# Remodelling a nanobody against a CsgH-like protein

The target, a CsgH-like domain-containing protein from Methylorubrum (possibly just one domain of it): MTGDLPPPPIVCLLSEHREGSLLQIEAEIRSTSVKSGTYRLLVRKQGSSGSTQISQQSNFSIASNSTVRLDGLRISLEPDGRYRAQLSVRIGAIEYTCEREGPDVSTPL

The starting binder, a nanobody of 116 residues: EVKLVESGGGLVQPGGSLRLSCAASGSSIIFNVMGWYRQTPGKQRDLVADINIDGRTYYGDSVKGRFTISRDNTKNTVYLQMNSLKPEDTAVYYCYGLDRSSGEYWGQGTQVTVSS

Structure prediction before any mutation:
């Protein structure tokens, strides 16, 4: 007899959204139970002029069976630039990580 | 201290024109991106237009063909020419700048009212 897998306690998501000449890196956390902790969003950018790194971190709290949208980062990229984003979520001693690379489109920004 | 200072807002009749200006003061920062956002009460700020340091531009769908953004890097100034104004363009318009090293800057806002 096989049973259903339990739902994950925390799901983190990273997405990108273009707004004019800027790229918004957005972060969400979903949870089945009440949680609070800290997060860090780290974005590394690379292009013909080199690389830079931007981060932010803060606290969060989330109600049961809810999604919270975290503060994201807005970046500018060179036309041939690329980024890698990492979201680290810490709840007590446990750390959850999401990563994303971009931009999604094949043409530069 | 770097400040973004808007000017050119006001009251205008439908079909009229206004030109907004925004100058950076307090340093010789040249922003990677400058632009304009607008906000009506109870809503989030919406991007109207922005312009990169290399001259590439973006316009929101509702203003394409009616608004023109430009910048003068020697004066560290961005302009928004607003033509064929509609009542829907009524909002507080905010100047925006993104500096590669020091981050985001916002102006205090200027009211644009389009009403007969």
């Amino acid at each position: 007899m096989t049973g259903d897998l339990p739902p994950p306690p925390i799901v983190c998501l990273l997405s990108e959204h273009r707004e004019g000449s800027l790229l918004q890196i957005e972060a969400e956390i979903r949870s089945t139970s009440v949680k609070s902790g800290t997060y860090r969003l780290l974005v590394r950018k690379q292009g013909s002029s080199g690389s830079t790194q931007i981060s932010q971190q803060s606290n969060f709290s989330i109600a049961s069976n809810s999604t919270v949208r975290l503060d994201g980062l807005r970046i500018s990229l060179e036309p041939d630039g690329r980024y890698r984003a990492q979201l680290s979520v810490r709840i007590g001693a446990i750390e959850y990580t999401c990563e994303r690379e971009g931009p999604d489109v094949s043409t530069p920004l | 201290e770097v400040k973004l200072v808007e000017s050119g807002g006001g009251l205008v009749q439908p079909g009229g024109s206004l030109r907004l200006s925004c100058a950076a003061s307090g340093s010789s920062i040249i922003f990677n991106v400058m632009g304009w956002y607008r906000q009506t009460p109870g809503k989030q700020r919406d991007l109207v237009a922005d312009i990169n340091i290399d001259g590439r531009t973006y316009y929101g769908d509702s203003v394409k063909g009616r608004f023109t953004i430009s910048r003068d890097n020697t004066k560290n100034t961005v302009y928004l020419q607003m033509n064929s104004l509609k009542p829907e363009d009524t909002a507080v318009y905010y100047c925006y700048g993104l500096d590669r090293s020091s981050g985001e800057y916002w102006g205090q806002g200027t009211q644009v009212t389009v009403s007969s």

Residues are numbered sequentially along each chain, without an antibody numbering scheme. Every structure and change in binding described here was predicted by computation, not observed in an experiment.

In the starting model, the nanobody's CDR2 lay against the target's Gly20–Ser21 turn and reached across to Pro79, while CDR1 covered the target's Ser21 and Leu22. The binder's framework met the strand residues Glu19 and Arg74, and its CDR3 ran over Leu22, Arg74 and Ser76 and out to Ser49. Each round mutated the working design, the best one up to that point, and was judged against it.

## CDR3 and the target's strands

Round 1 brought Y96H+R100H, both in CDR3. Tyr96 had rested against the target's Leu22 and Arg74, and Arg100 had hydrogen-bonded to its Ser49. Built from the starting design, the variant was predicted to be the stronger binder, and it became the working design.

His96 only grazed the old partners, and the binder's Tyr37 let go of the target's Glu19. His100, however, settled against the target's Lys45, Ile54 and Ile75 and hydrogen-bonded to both the side chain and backbone of Ser76. An imidazole offers a flat face and polar nitrogens, which plausibly suited this mixed surface, though the two mutations cannot be credited separately.

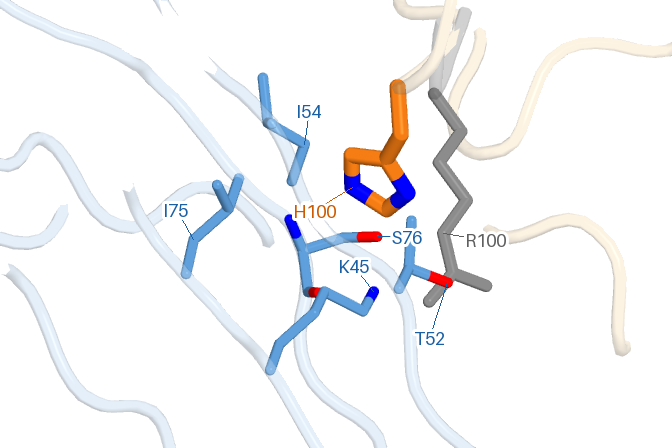
R100H near the target's Lys45, Ile54, Ile75 and Ser76, with the old binder laid onto the new pose, the old side chain gray, the new one orange and target residues blue. Here and below, any dashes link polar atoms that lie close in one sampled model; a bond that most other predictions lack is treated as absent in the text.

Round 2 combined Y58S+H100W, replacing the CDR2 tyrosine that lay on the target's Gly20 and the histidine at Ser76. Introducing the pair brought a steep decline in predicted binding, and the model could no longer place the nanobody with confidence. Serine gives up a broad ring, and tryptophan may be too large for the histidine's niche; either could have been responsible.

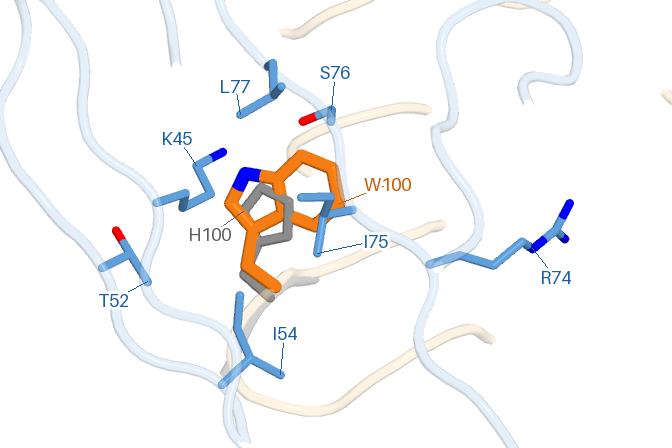
H100W laid onto the earlier design's pose, near the target's Lys45, Ile54, Ile75 and Ser76.

## CDR2 and the Gly20–Ser21 turn

Round 3 made Y58I alone, again changing the binder's contact with Gly20. For this variant, binding probably deteriorated sharply, as predicted alongside the loss of any dependable pose. Glycine leaves its backbone exposed, and a flat ring can lie along it in a way that a branched aliphatic group cannot. Hydrophobicity alone was apparently not enough.

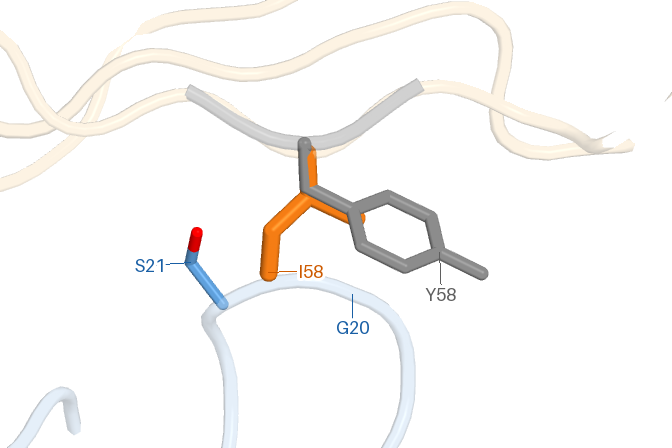
Y58I laid onto the earlier design's pose, beside the target's Gly20 and Ser21.

Round 4 tried D50G. The binder's Asp50 had sat against the target's Ser21, hydrogen-bonding to its backbone and hydroxyl. In the prediction, the variant engaged the target far less strongly than the working design did, and no convincing complex emerged. A carboxylate can accept bonds from both an amide and a hydroxyl, so removing it probably cost the binder its grip on the turn.

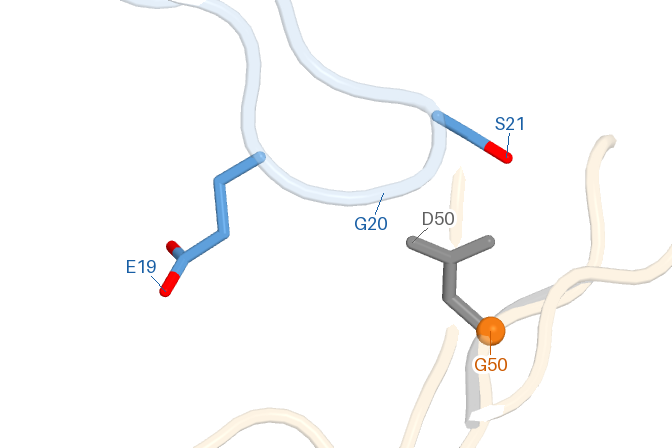
D50G laid onto the earlier design's pose, facing the target's Glu19, Gly20 and Ser21.

## Around Arg74 and Pro79

Round 5 paired R56H+L98W. The binder's Arg56 had leaned on the target's Pro79, and Leu98 on its Ile75. Relative to the working design, the pair made the predicted interaction weaker.

His56 kept Pro79, and Trp98 spread over the target's Leu22, Arg74 and Ile75. Elsewhere, though, the binder's Asn52 lost its hydrogen bond to Ser21, and His100 came away from Lys45 and Ile54. The indole may have gained surface at its neighbours' expense, but its effect was not separated from that of His56.

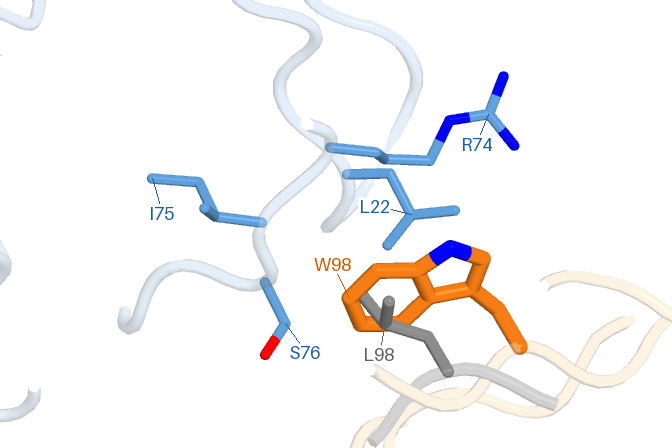
L98W among the target's Leu22, Arg74, Ile75 and Ser76.

Round 6 tested H100V, at the residue that bonded to the target's Ser76 and touched Lys45, Ile54 and Ile75. With this mutation, the complex was expected to form less readily. Val100 merely brushed Lys45, Ile54 and Ser76. Its side chain is short and cannot hydrogen-bond, so it likely fell short on both reach and polarity.

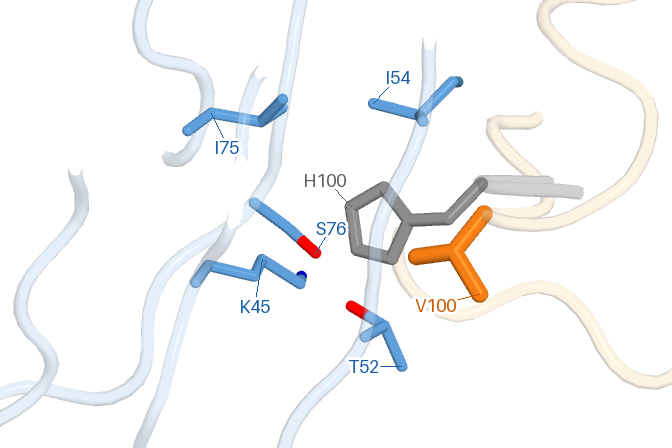
H100V with the target's Lys45, Ile54, Ile75 and Ser76.

Round 7 introduced E104W, at a CDR3 glutamate that lay along the target's Arg74 and formed a salt bridge with it. Made from the working design, this variant was computed to be a much weaker binder, with no trustworthy placement on the target. Tryptophan can stack on arginine in principle, but here that apparently could not replace the charge pair.

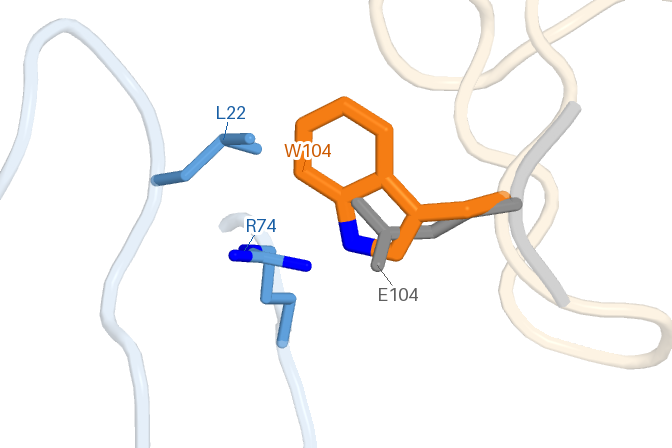
E104W near the target's Leu22 and Arg74.

Round 8 made V33H+Y58T. Val33, in CDR1, had touched the target's Leu22, and Tyr58 its Gly20. Together they gave a large drop in predicted binding and left the pose uncertain. Losing the ring at 58 had been enough for that in round 3, so the result said little about histidine at 33.

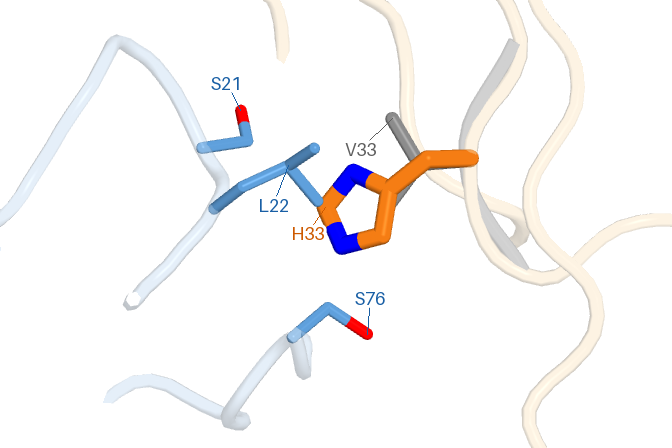
V33H laid onto the earlier design's pose, near the target's Ser21, Leu22 and Ser76.

Round 9 changed the binder's contact with Pro79 on its own, through R56F. For this variant, the model suggested that binding deteriorated. Phe56 still lay on the proline, as aromatic rings often do, and the binder gained contacts through Val33 and Tyr37. But its Asn52 again lost the bond to the target's Ser21, as it had with His56 present. Touching Pro79 was evidently not the whole job, and a long, flexible arginine may fit CDR2 better than a ring.

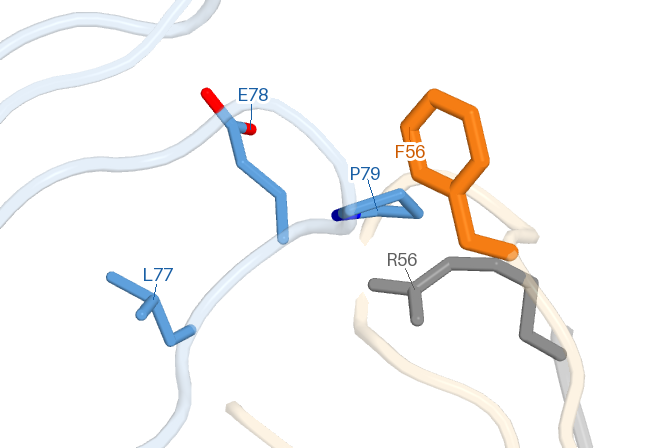
R56F beside the target's Leu77, Glu78 and Pro79.

## CDR1 and CDR2 over Ser21 and Leu22

Round 10 joined V33Y+R56K, altering the binder residues that met Leu22 and Pro79 respectively. The variant was predicted to engage the target far less strongly than the working design, and its position could not be established. Lysine preserves the charge, so crowding by a tyrosine in valine's place is a tempting explanation, but neither mutation was tested alone.

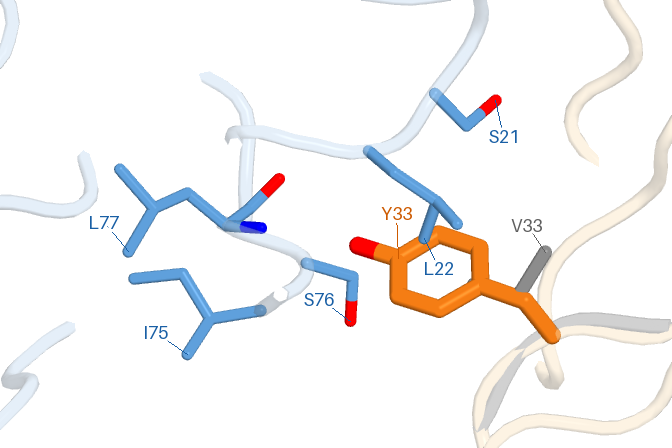
V33Y laid onto the earlier design's pose, near the target's Ser21, Leu22 and Ser76.

Round 11 applied N52Q+Y58R. The binder's Asn52 had hydrogen-bonded to the target's Ser21, while Tyr58 covered the adjacent Gly20. Compared with the working design, the computed interaction was much weaker, with no reliable docking. Glutamine carries its amide one carbon farther out and may have overshot the serine, although losing the tyrosine could account for the result by itself.

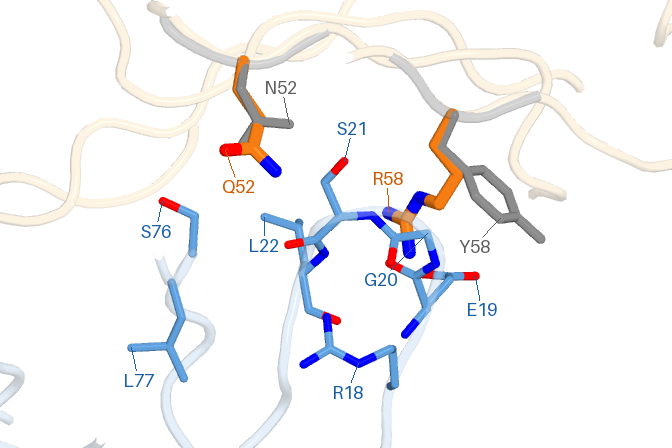
Y58R and N52Q laid onto the earlier design's pose, around the target's Glu19, Gly20, Ser21 and Leu22.

Round 12 took D50P+N52Y, replacing the CDR2 residues that hydrogen-bonded to Ser21. After these mutations, the complex was predicted to form far less readily, and the model settled on no clear arrangement. Proline cannot supply the carboxylate's bonds and may distort the strand, while tyrosine is much bulkier than asparagine. Probably little remained to recognise the serine.

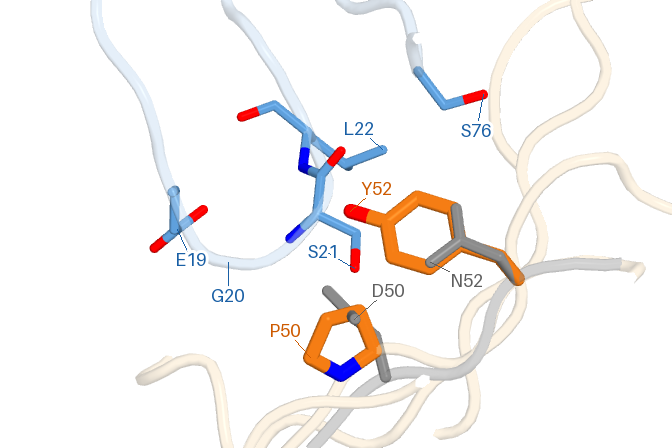
D50P and N52Y laid onto the earlier design's pose, near the target's Gly20, Ser21 and Leu22.

## Along CDR3 and across CDR2

Round 13 made L98I, at the CDR3 leucine touching the target's Ile75. Derived from the round 1 design, this variant was predicted to be the stronger binder and took over as the working design.

Ile98 lay against the target's Leu22 instead. The binder's Asn32 gained a hydrogen bond to Ser76, and Val33 reached Ser21. His100 gave up its side-chain packing with Lys45 and Ile54 and its bond to the Ser76 backbone, but bonded to Lys45 through its own backbone. Moving the branch point seems to have reseated CDR1 and CDR3 without adding bulk.

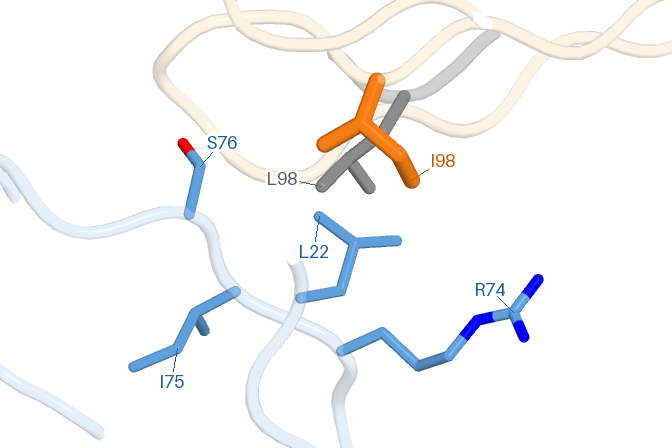
L98I among the target's Leu22, Arg74, Ile75 and Ser76.

Round 14 introduced H100Q+G103N. His100 had that backbone bond to the target's Lys45, whereas Gly103 had no lasting contact. The result was a decline in predicted binding. Gln100 only skimmed Lys45 and Thr52, and Asn103 found no steady partner. A flexible amide may hold the loop less well than an imidazole, though this round could not apportion the loss.

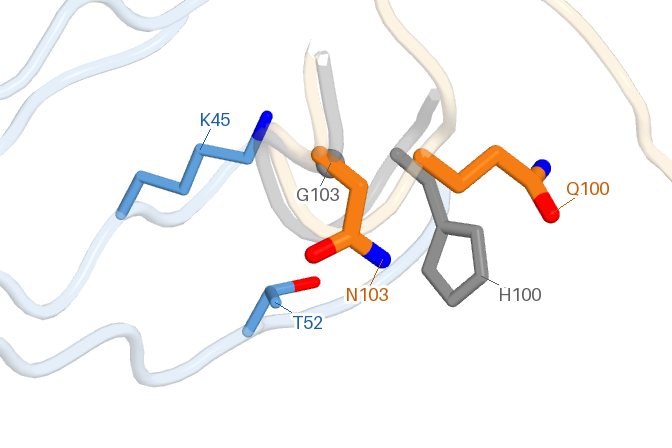
H100Q and G103N, with the target's Lys45 and Thr52.

Round 15 tried R56S+Y58N, at the binder residues resting on Pro79 and Gly20. For this variant, predicted binding deteriorated badly, and no credible pose remained. Both replacements are small and polar, and they presumably left CDR2 with too little surface to cover either target loop.

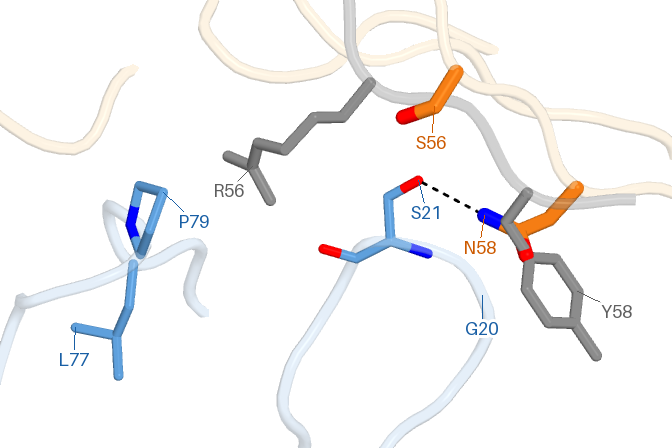
Y58N and R56S near the target's Gly20, Ser21, Leu77 and Pro79.

Round 16 combined D50S+S101M. Asp50 had been bonded to the target's Ser21 and in contact with Gly20, while Ser101 only fringed Thr52 and Ile54. As modelled, the variant engaged the target far less strongly than the working design and could not be docked reliably. Serine can hydrogen-bond but lacks aspartate's reach and charge. That fits the D50G result, leaving the methionine's effect unknown.

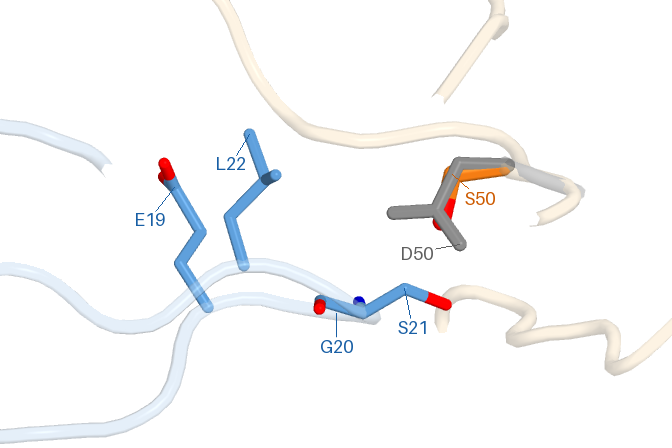
D50S laid onto the earlier design's pose, facing the target's Glu19, Gly20, Ser21 and Leu22.

Round 17 made D54E+R56E in CDR2, where Asp54 had grazed the target's Pro79 and Arg56 had rested on it. Relative to the working design, the pair made the predicted interaction far weaker. The nanobody adopted a different pose, with Glu54 lacking a steady contact and Glu56 just brushing the target's Ala93. Reversing the charge at 56 may have been unwelcome near the target's Glu78, though it was not tested separately.

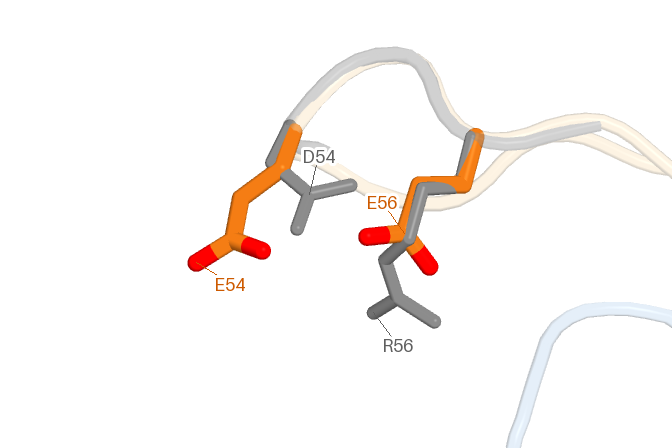
R56E and D54E, with the old binder laid onto the new pose and no target residue close enough to be drawn.

Round 18 tested D50R, at the aspartate that held the target's Gly20–Ser21 turn. With this mutation, the complex was expected to form far less readily, and its geometry was left unresolved. The target's nearby Glu19 might seem to invite a positive charge, but arginine is long and donates hydrogen bonds where aspartate accepted them. Like glycine, serine and proline, it presumably could not reproduce the fit to Ser21.

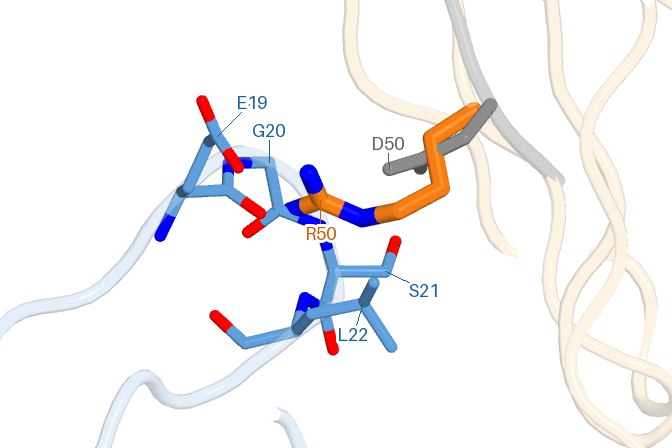
D50R laid onto the earlier design's pose, near the target's Glu19, Gly20, Ser21 and Leu22.

Round 19 applied I98L+G103N. Ile98 had touched the target's Leu22, and Gly103 still had no steady partner. Built from the round 13 design, the variant was predicted to be the stronger binder and became the working design.

Leu98 now met both Leu22 and Arg74. The binder's Arg56 gained a hydrogen bond to the target's Leu77 backbone, and Glu104 lay closely along Arg74, while His100 lost its backbone bond to Lys45. With leucine restored, this sequence differed from the round 1 design only by G103N, so the asparagine helped in that background. It made no lasting contact itself, and may have acted by restraining CDR3 where glycine had left it flexible.

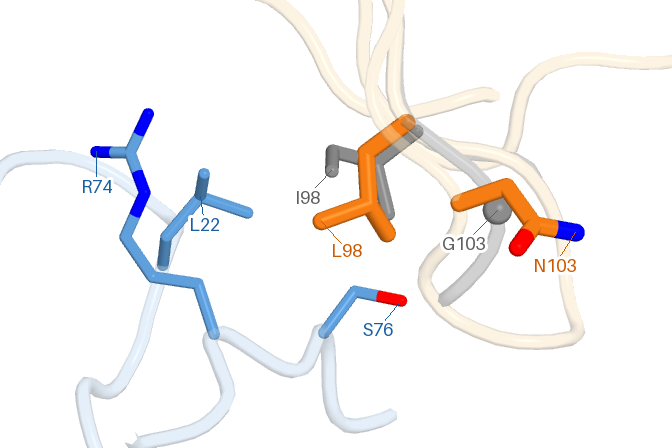
I98L and G103N, with the target's Leu22, Arg74 and Ser76.

## What the target wants

The best design overall came from round 19 and carried Y96H+R100H+G103N. It was predicted to bind far better than the starting nanobody, with a confidently modelled interface.

Its sequence: EVKLVESGGGLVQPGGSLRLSCAASGSSIIFNVMGWYRQTPGKQRDLVADINIDGRTYYGDSVKGRFTISRDNTKNTVYLQMNSLKPEDTAVYYCHGLDHSSNEYWGQGTQVTVSS

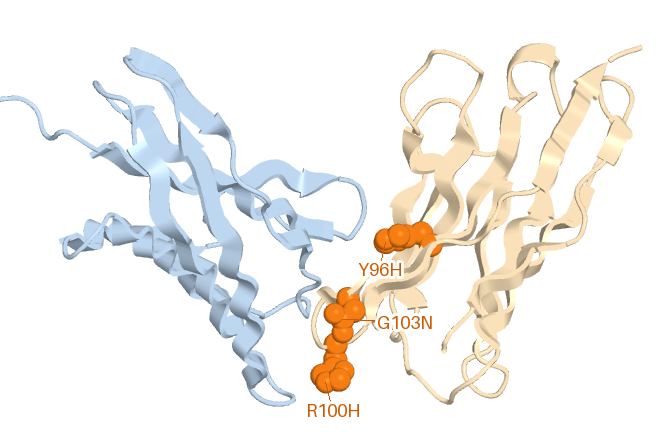
The whole final complex, with the target pale blue, the binder pale orange and the side chains that differ from the start as orange spheres.

At the target's Gly20–Ser21 turn, the predictions favor an aspartate at binder position 50 to bond to Ser21 and a flat tyrosine at 58 to cover Gly20. Every variant that changed either lost its pose. Asn52 and a compact Val33 completed this patch, although they were only ever mutated alongside other residues. At 56, arginine was preferred, resting on Pro79 and bonding to the Leu77 backbone.

Around the target's Arg74, the predictions favor the salt bridge from Glu104, supported in the final model by hydrogen bonds from the binder's Tyr37, His96 and Ser102. Position 98 suited a medium-sized aliphatic residue, leucine or isoleucine, near the target's Leu22. Histidine did best among the residues tried at 100, though it was no longer a main contact in the final model, and asparagine at 103 seemed to help indirectly.

The modelled results argue against stripping the acids at 50 and 104, removing the ring at 58, or putting a ring or negative charge at 56. No variant that introduced a large aromatic residue improved predicted binding. This surface appeared to reward well-placed polar bonds and modest adjustments to CDR3 more than added bulk.